The starting design, an antibody Fv, had no well-defined way of sitting on its target, a peptidase inhibitor I78 family protein from Sphingomonas. All structures and binding outcomes described here were computed, and none was measured.

Target sequence: MKLILGTSLPLLLLSACAMDGPPQRPGPPRACNADPAQQFIGRPGSARTVASAKRRAGARTVRRITPGMMVTMDFRADRLNVYVDAQGRVERLSCG

Starting design: VH: QVQLQESGPGLVKPSETLSLTCTVSGFLSRGDNFHWVRQAPGKGLEWLGVITYDGNTAYNTPFTSRLTISVDTSKNQFSLKLSSVTAADTAVYYCARSEYGSGFHWGQGTLVTVSS VL: EIVLTQSPDFQSVTPKEKVTITCRASQSVDNYLHWYQQKPDQSPKLLIKHATTLESGIPSRFSGSGSGTDFTLTINSLEAEDAATYYCQQGLEAPFTFGQGTKLEIK

This is the structural model for those sequences.
């Protein structure tokens, strides 16, 4: 019964394996693509929905645009624009 | 490869408006951006402006007072108007498509000569 | 405005040799750096997108490297048809800008 306490060694090996997960590979270049985010059209344009849309689009930044809101006249390839209607529902998504 | 075709007059008189159309073959996507770029004879490439599928524009600073870019999604066309032209506007004009912030796919180009 | 500076402006190269062209950005463009080849009386042709991704149909002797501000286009074992002017271009933010170009000639 005194050698049963040596079973803690397998737990340490399991922890070491978990910390050596697959090496992070260089991914494809990060580019904003609004197509995967089209699924959010018609949903409330909440902070969570906007953040999910950004993630699905692969965008570095996001802006939520309300009716009549003045937006910058710049264009950024890594930014998602989430347009909402007067009721705050997502009506359009585009990169730019 | 890229299926873009510029059309318009090859000769424009000084002080008049240069007007070009780019016809895009195939399906337009909401992620597409459409550019105008020009190249004076023997010179480098000069970006003029972009229009998104949704009609949002950005223009290069020297052209903000003279340049208008528009899109007609029903015809798969986008257009350039450059007002008050001079001999300095003589160039090959290219339309180009960029997908999702990727590189440009170019039309064949059209030479526009501003004859003084 | 993001300025792109290419080096060299001109290079005369023997066939089969390795060619490198550099592009330096005045501020980071992340990986939004593209390379084009332009032959006389032709439109530019996309070679490399997002700094390192070879465009479909482009020969594997072309490659791109770098990120942020320093980028390189490499042509391994130059071919006669590679005589052209090469441009880098940043696609991160308007106004989109091009390098001044690098003209390659064959000796």
């Amino acid at each position: 019964m005194k050698l049963i306490l040596g079973t803690s060694l397998p737990l340490l090996l399991l922890s070491a394996c978990a910390m050596d997960g697959p090496p992070q590979r260089p991914g494809p270049p990060r580019a904003c693509n609004a197509d995967p985010a089209q699924q959010f059209i018609g949903r409330p344009g909440s902070a969570r929905t906007v953040a999910s849309a950004k993630r699905r689009a692969g965008a570095r930044t996001v802006r939520r645009i309300t009716p009549g809101m003045m937006v910058t006249m710049d264009f950024r390839a890594d930014r998602l624009n989430v347009y909402v209607d007067a009721q705050g529902r997502v009506e359009r998504l585009s990169c730019g | 490869q890229v299926q873009l075709q510029e059309s318009g007059p090859g000769l424009v008189k000084p002080s008049e408006t240069l007007s070009l159309t780019c016809t895009v073959s195939g399906f337009l996507s909401r992620g597409d951006n459409f550019h105008w770029v020009r190249q004076a004879p023997g010179k480098g490439l000069e970006w003029l402006g972009v229009i998104t599928y949704d009609g949002n524009t950005a223009y290069n600073t020297p052209f903000t007072s003279r340049l208008t870019i528009s899109v007609d999604t029903s015809k798969n066309q986008f257009s350039l108007k450059l007002s008050s032209v001079t001999a300095a506007d003589t160039a090959v004009y290219y339309c180009a498509r960029s997908e999702y912030g990727s590189g440009f796919h170019w039309g064949q180009g059209t030479l526009v000569t501003v004859s003084s | 405005e993001i300025v792109l500076t290419q080096s060299p402006d001109f290079q005369s190269v023997t066939p089969k040799e390795k060619v490198t062209i550099t592009c330096r950005a005045s501020q980071s463009v992340d990986n939004y750096l593209h390379w084009y080849q332009q032959k006389p009386d032709q439109s530019p042709k996309l070679l490399i997108k997002h700094a390192t991704t070879l465009e479909s149909g482009i020969p594997s002797r072309f490659s791109g490297s770098g990120s942020g501000t320093d980028f390189t286009l490499t042509i391994n074992s130059l071919e006669a048809e590679d005589a052209a002017t090469y441009y880098c271009q940043q696609g991160l933010e308007a106004p989109f800008t091009f390098g001044q170009g690098t003209k390659l000639e064959i000796k």

Numbering is sequential along each chain and follows no antibody scheme. Binder residues are marked VH or VL.

Step 1 combined VH Y100T in CDR-H3 with VL Y32I in CDR-L1, and what the pair did was reduce predicted binding. Neither the start nor the variant could be placed reliably on the target, so no contacts explained the cost of exchanging these tyrosines for smaller, β-branched residues. The start remained the running best.

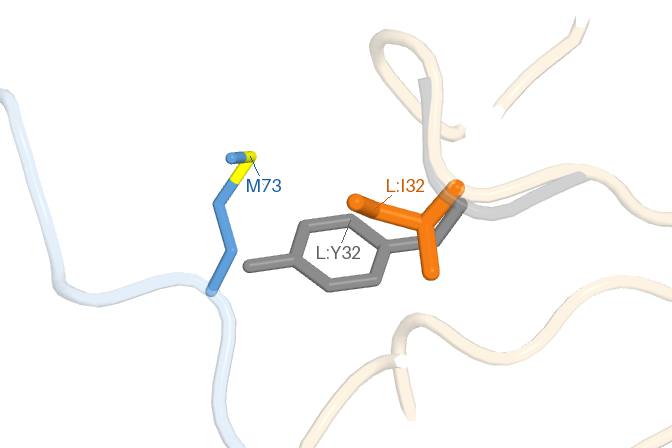
VL Y32I near target Met73, with the old binder laid onto the new pose, the old side chain in gray, the new one in orange and the target in blue. Throughout, dashed lines are the polar contacts of just the one model drawn; the text follows the consensus of the predictions, so the two can differ.

Step 2 assessed VH Y100S, and the variant was predicted to bind more strongly than the running best. A defined pose emerged, in which VH Ser100 lay against target Cys32 and Cys95 and hydrogen-bonded to the backbone of target Ala77. A small hydroxyl side chain could plausibly approach the target's main chain where a tyrosine ring had no room. The mutation was carried forward.

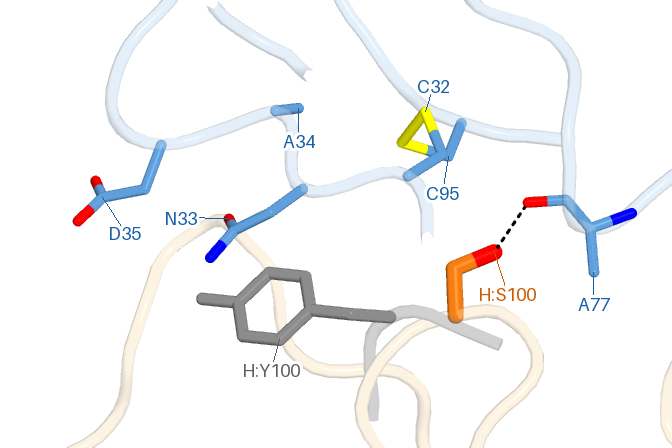
VH Y100S among target Cys32, Asn33, Ala77 and Cys95.

In step 3, the VH D54M variant was a weaker predicted binder than the running best. VH Asp54, in CDR-H2, had rested against target Arg92, forming a salt bridge with it and a hydrogen bond with target Ser94. Methionine offered no charge and little hydrogen bonding, which probably explained why the pose became uncertain. The aspartate stayed.

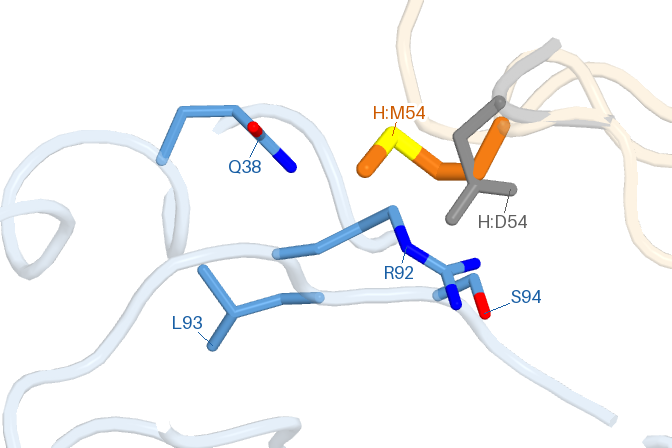
VH D54M near target Gln38, Arg92 and Ser94, with the variant laid onto the earlier design's pose.

Applied to the running best in step 4, VL A94Y disfavored binding in the model. VL Ala94, in CDR-L3, had shared a main-chain hydrogen bond with target Phe75, whereas the variant found no dependable placement. Such a bond draws the backbones close together and may have left too little space for tyrosine. The mutation was dropped.

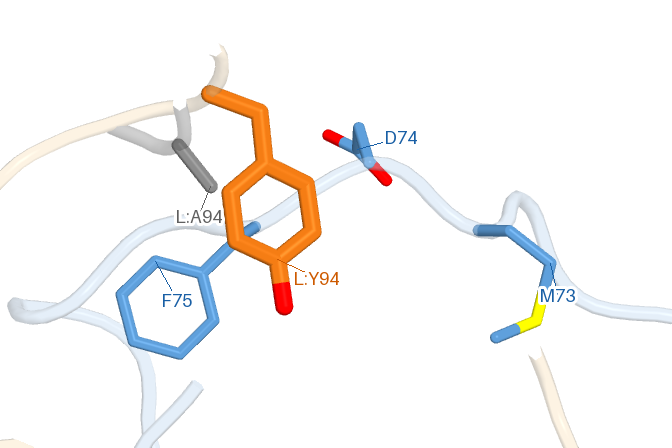
VL A94Y beside target Met73, Asp74 and Phe75.

Carrying VH N33F and VL Y32N in step 5, the binder was expected to attach more firmly. In CDR-H1, VH Asn33 had only grazed target Phe75, but the phenylalanine nestled against target Phe75, Ala77 and Cys95. VL Tyr32 had contacted target Pro29 and Asp78 and hydrogen-bonded to the backbone of target Arg30, a residue that the asparagine merely brushed.

Elsewhere, VH Ser29 and the VH Arg30 backbone gained hydrogen bonds to target Asp35, and VL Asn31 left target Pro29. VH Ser100 lost touch with target Cys95 and moved its hydrogen bond from the backbone of target Ala77 to that of Cys32. Covering a nonpolar patch with a ring was a plausible source of the gain, but neither mutation was tried alone. Both were kept.

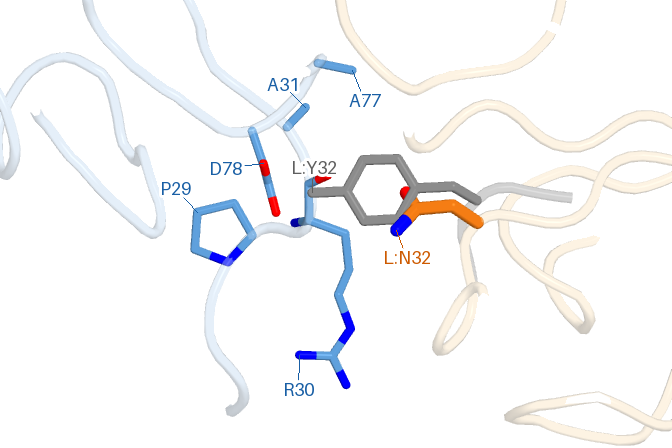
VL Y32N with target Pro29, Arg30 and Asp78.

Step 6 paired VH R30E with VL F96L, and their effect was to reduce predicted binding sharply. VH Arg30, in CDR-H1, had lain along target Ala34, Asp35 and Gln38, while VL Phe96, in CDR-L3, had covered target Phe75 and Ala77. The variant had no settled pose. Glutamate may have been repelled by target Asp35, and leucine may have filled the ring's space poorly, but these effects could not be separated. Neither mutation was kept.

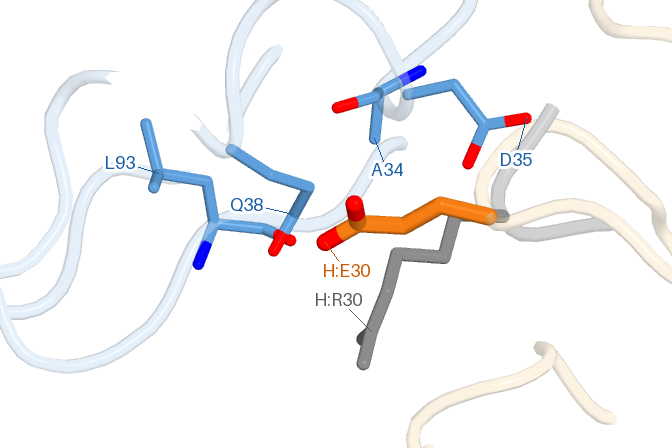
VH R30E near target Ala34, Asp35 and Gln38, with the variant laid onto the earlier design's pose.

Step 7 assessed VH V50L with VH A58I, and the variant was computed to bind far less strongly than the running best. Both original CDR-H2 residues had touched target Phe75, and with both enlarged the binder could no longer be positioned with confidence. The replacements were still hydrophobic, so crowding around the target's ring seemed the likely cause. The pair was discarded.

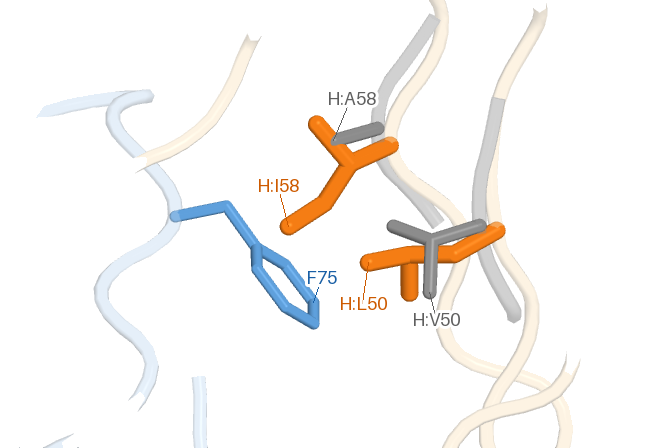
VH V50L and VH A58I around target Phe75, with the variant laid onto the earlier design's pose.

In step 8, the VH G31N variant was modelled as a weaker binder than the running best. VH Gly31, in CDR-H1, had hydrogen-bonded through its backbone to target Asn33. The asparagine leaned on that residue and hydrogen-bonded to it, to target Asp35 and to the backbone of target Ala34. VH Glu99 also gained a salt bridge with target Arg30, and VL His50 a hydrogen bond to the backbone of target Pro29.

In exchange, VH Ser29 and VH Arg30 lost their hydrogen bonds to target Asp35, and VL Ala94 lost its packing against target Phe75. The contacts did not make clear why this trade was unfavorable. The running best kept its glycine.

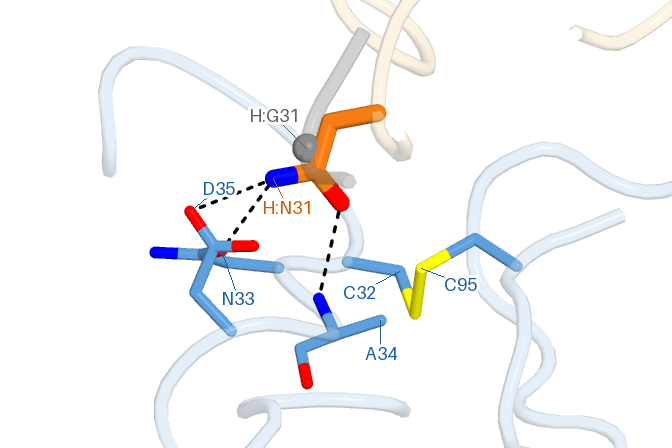
VH G31N beside target Asn33, Ala34 and Asp35.

Applied together in step 9, VH S100T and VL N31D strongly disfavored predicted binding. VH Ser100 had fitted against target Cys32 and bonded to its backbone, and VL Asn31, in CDR-L1, had made glancing contact with target Arg30. The variant's pose was unresolved. Threonine's extra methyl group may have been awkward in a tight space, in keeping with step 1, although a second mutation accompanied it both times. The running best was unchanged.

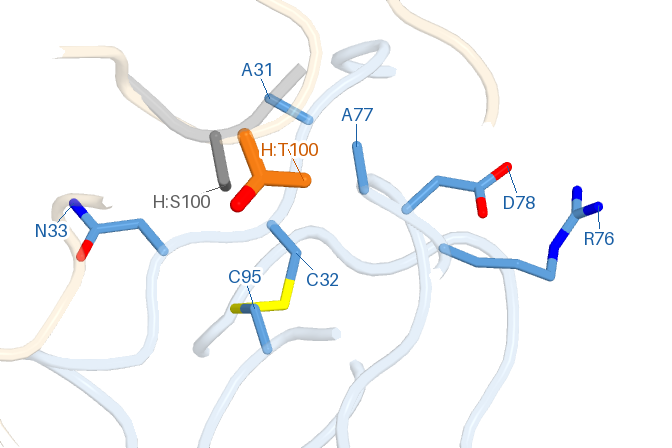
VH S100T near target Cys32, Ala77 and Cys95, with the variant laid onto the earlier design's pose.

With VH D54I and VL G91Y in step 10, the binder was expected to attach much less firmly. No reliable pose remained. Isoleucine could not reproduce the polar bonds from VH Asp54 to target Arg92 and Ser94, echoing step 3. In CDR-L3, VL Gly91 had just reached target Ala77, and a tyrosine there may have crowded the interface or strained the loop. Both mutations were set aside.

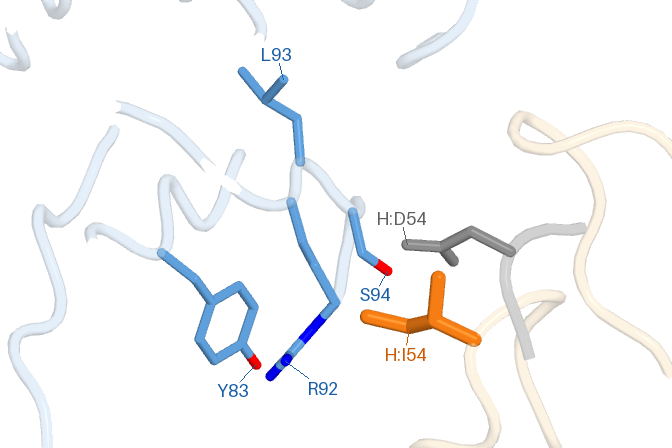
VH D54I with target Tyr83, Arg92 and Ser94.

Step 11 combined VH G31N with VH E99F, and what they did was greatly boost predicted binding. VH Glu99, in CDR-H3, had made no lasting contact, whereas the phenylalanine lay across target Gly27, Pro28, Ala31 and Asn33. VH Asn31 repeated its contacts from step 8, and the hydrogen bonds from VH Ser29 and the VH Arg30 backbone to target Asp35 again disappeared. This time VH Arg30 gained a salt bridge with target Asp35 and contact with target Pro22, and VH Phe27 met target Pro23. VH Asp54 lost its packing against target Arg92 but retained the salt bridge.

Since G31N alone had fared worse on the same background, E99F made the difference, probably by covering a largely nonpolar stretch of loop ill suited to glutamate. Whether the asparagine helped in this setting was not tested. Both mutations entered the running best.

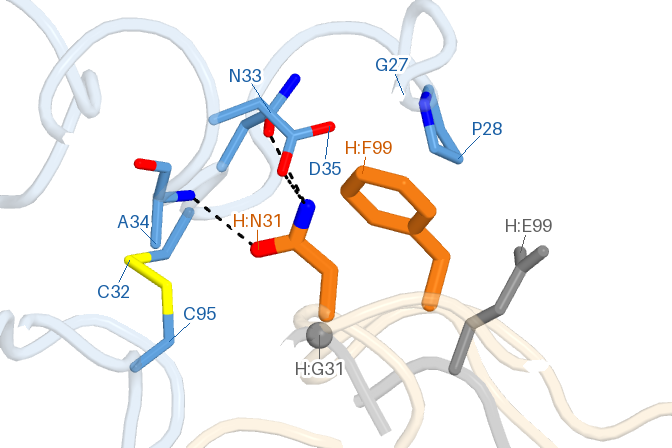
VH G31N and VH E99F with target Gly27, Pro28, Asn33, Ala34 and Asp35.

Step 12 assessed VH D32E with VL D30Y, and the variant was predicted to bind far less strongly than the running best. VH Asp32, in CDR-H1, had formed a salt bridge with target Arg25, but the longer glutamate held no steady contact despite its equal charge. In CDR-L1, tyrosine replaced the salt bridge from VL Asp30 to target Arg60 with a hydrogen bond and packing, and removed a negative charge near target Asp78. VH Phe27 also left target Pro23, and VH Arg30 left target Pro22 and Ala34. The losses apparently outweighed any relief of repulsion, and both aspartates stayed.

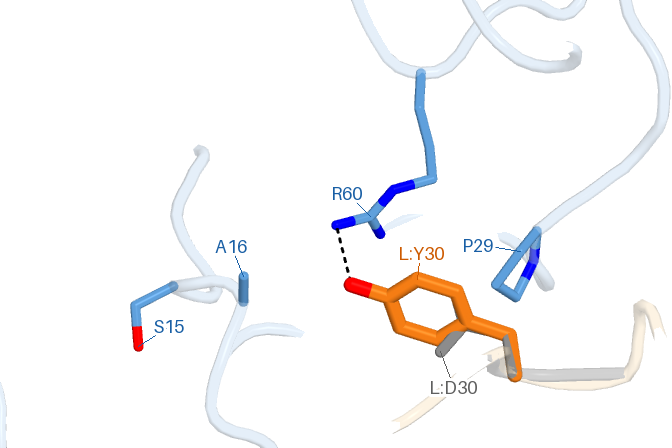
VL D30Y near target Pro29 and Arg60, with the old binder laid onto the new pose.

In step 13, the VL F96I variant was a much weaker predicted binder than the running best. Isoleucine kept the ring's contact with target Phe75 but not with target Ala77, and the pose shifted. VH Phe33 picked up target Gly96 and VH Ala58 picked up target Asp74, while VH Phe27, Arg30 and Asp32 parted from target Pro23, Pro22 and Arg25, respectively. VL Phe96 thus appeared to help orient the whole Fv, and it was retained.

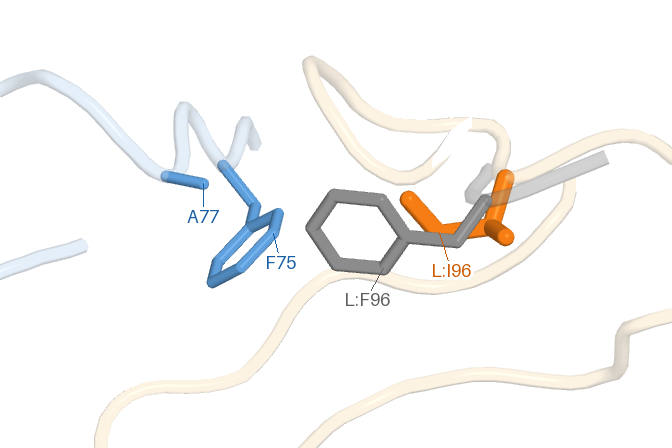
VL F96I beside target Phe75 and Ala77.

Applied to the running best in step 14, VH A58V and VL K49W heavily disfavored computed binding. VH Ala58 had sat against target Phe75, and the framework residue VL Lys49 had skimmed target Pro28. The variant could not be placed with any certainty. Added bulk at either site may have been responsible, and as in step 7, the enlargement of VH Ala58 was not isolated. Neither mutation was carried forward.

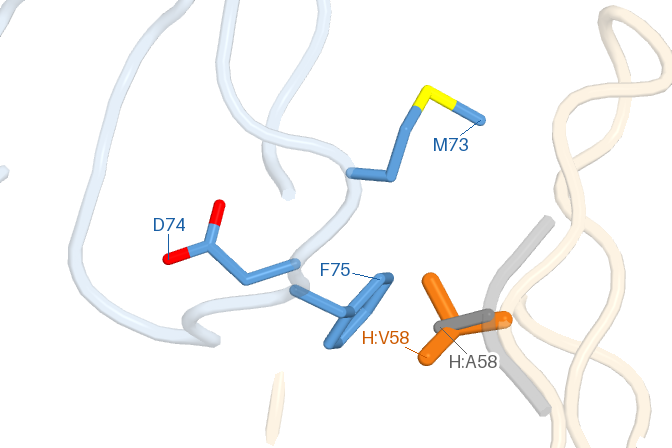
VH A58V near target Met73, Asp74 and Phe75.

Carrying VH Y59L in step 15, the binder was expected to attach about as firmly as before. Neither side chain at this CDR-H2 position engaged the target consistently, which fitted the neutral result, although VH Asn31 lost its hydrogen bond to target Asp35. The running best stayed as it was.

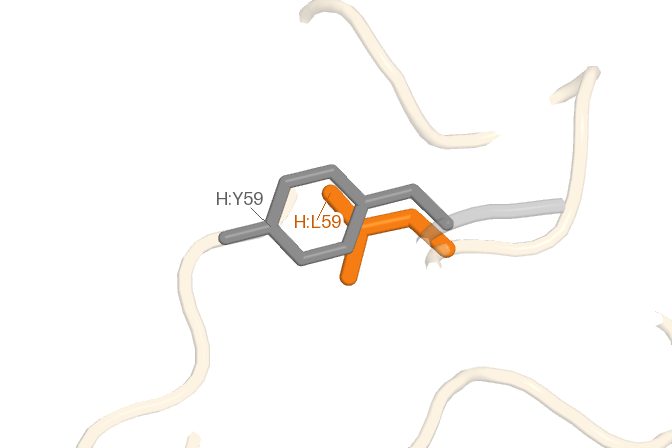
VH Y59L, with no target residue close enough to be drawn.

The best design of the series was the one from step 11, predicted to bind far better than the start and with a confidently modelled interface. It carried VH G31N, N33F, E99F and Y100S, together with VL Y32N.

Final design: VH: QVQLQESGPGLVKPSETLSLTCTVSGFLSRNDFFHWVRQAPGKGLEWLGVITYDGNTAYNTPFTSRLTISVDTSKNQFSLKLSSVTAADTAVYYCARSFSGSGFHWGQGTLVTVSS VL: EIVLTQSPDFQSVTPKEKVTITCRASQSVDNNLHWYQQKPDQSPKLLIKHATTLESGIPSRFSGSGSGTDFTLTINSLEAEDAATYYCQQGLEAPFTFGQGTKLEIK

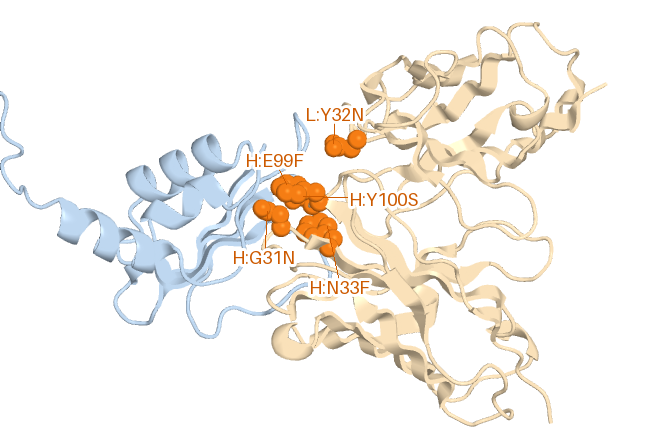
The whole final complex, with the target in pale blue, the binder in pale orange and the side chains that differ from the start as orange spheres.

Against this target, the predictions favored aromatic cover for two largely nonpolar patches: VH Phe33 and VL Phe96 over target Phe75 and Ala77, and VH Phe99 over the loop around target Pro28. Beside those rings they favored compact residues, namely VH Ser100 against target Cys32, and VH Val50, VH Ala58 and VL Ala94 around target Phe75. The favored design also matched charges, pairing VH Asp54, VH Asp32, VL Asp30 and VL Glu93 with target Arg92, Arg25, Arg60 and Arg76, respectively, and VH Arg30 with target Asp35.

Single mutations argued most directly against a hydrophobic replacement for VH Asp54, a bulky one for VL Ala94 and loss of the ring at VL Phe96. Paired mutations suggested, with less certainty, avoiding larger residues at VH 50, 58 and 100 and changes to VH Arg30, VH Asp32 or VL Asp30. Extra hydrogen bonds from VH Asn31 did not improve predicted binding by themselves, and that residue was favored only in the company of VH Phe99.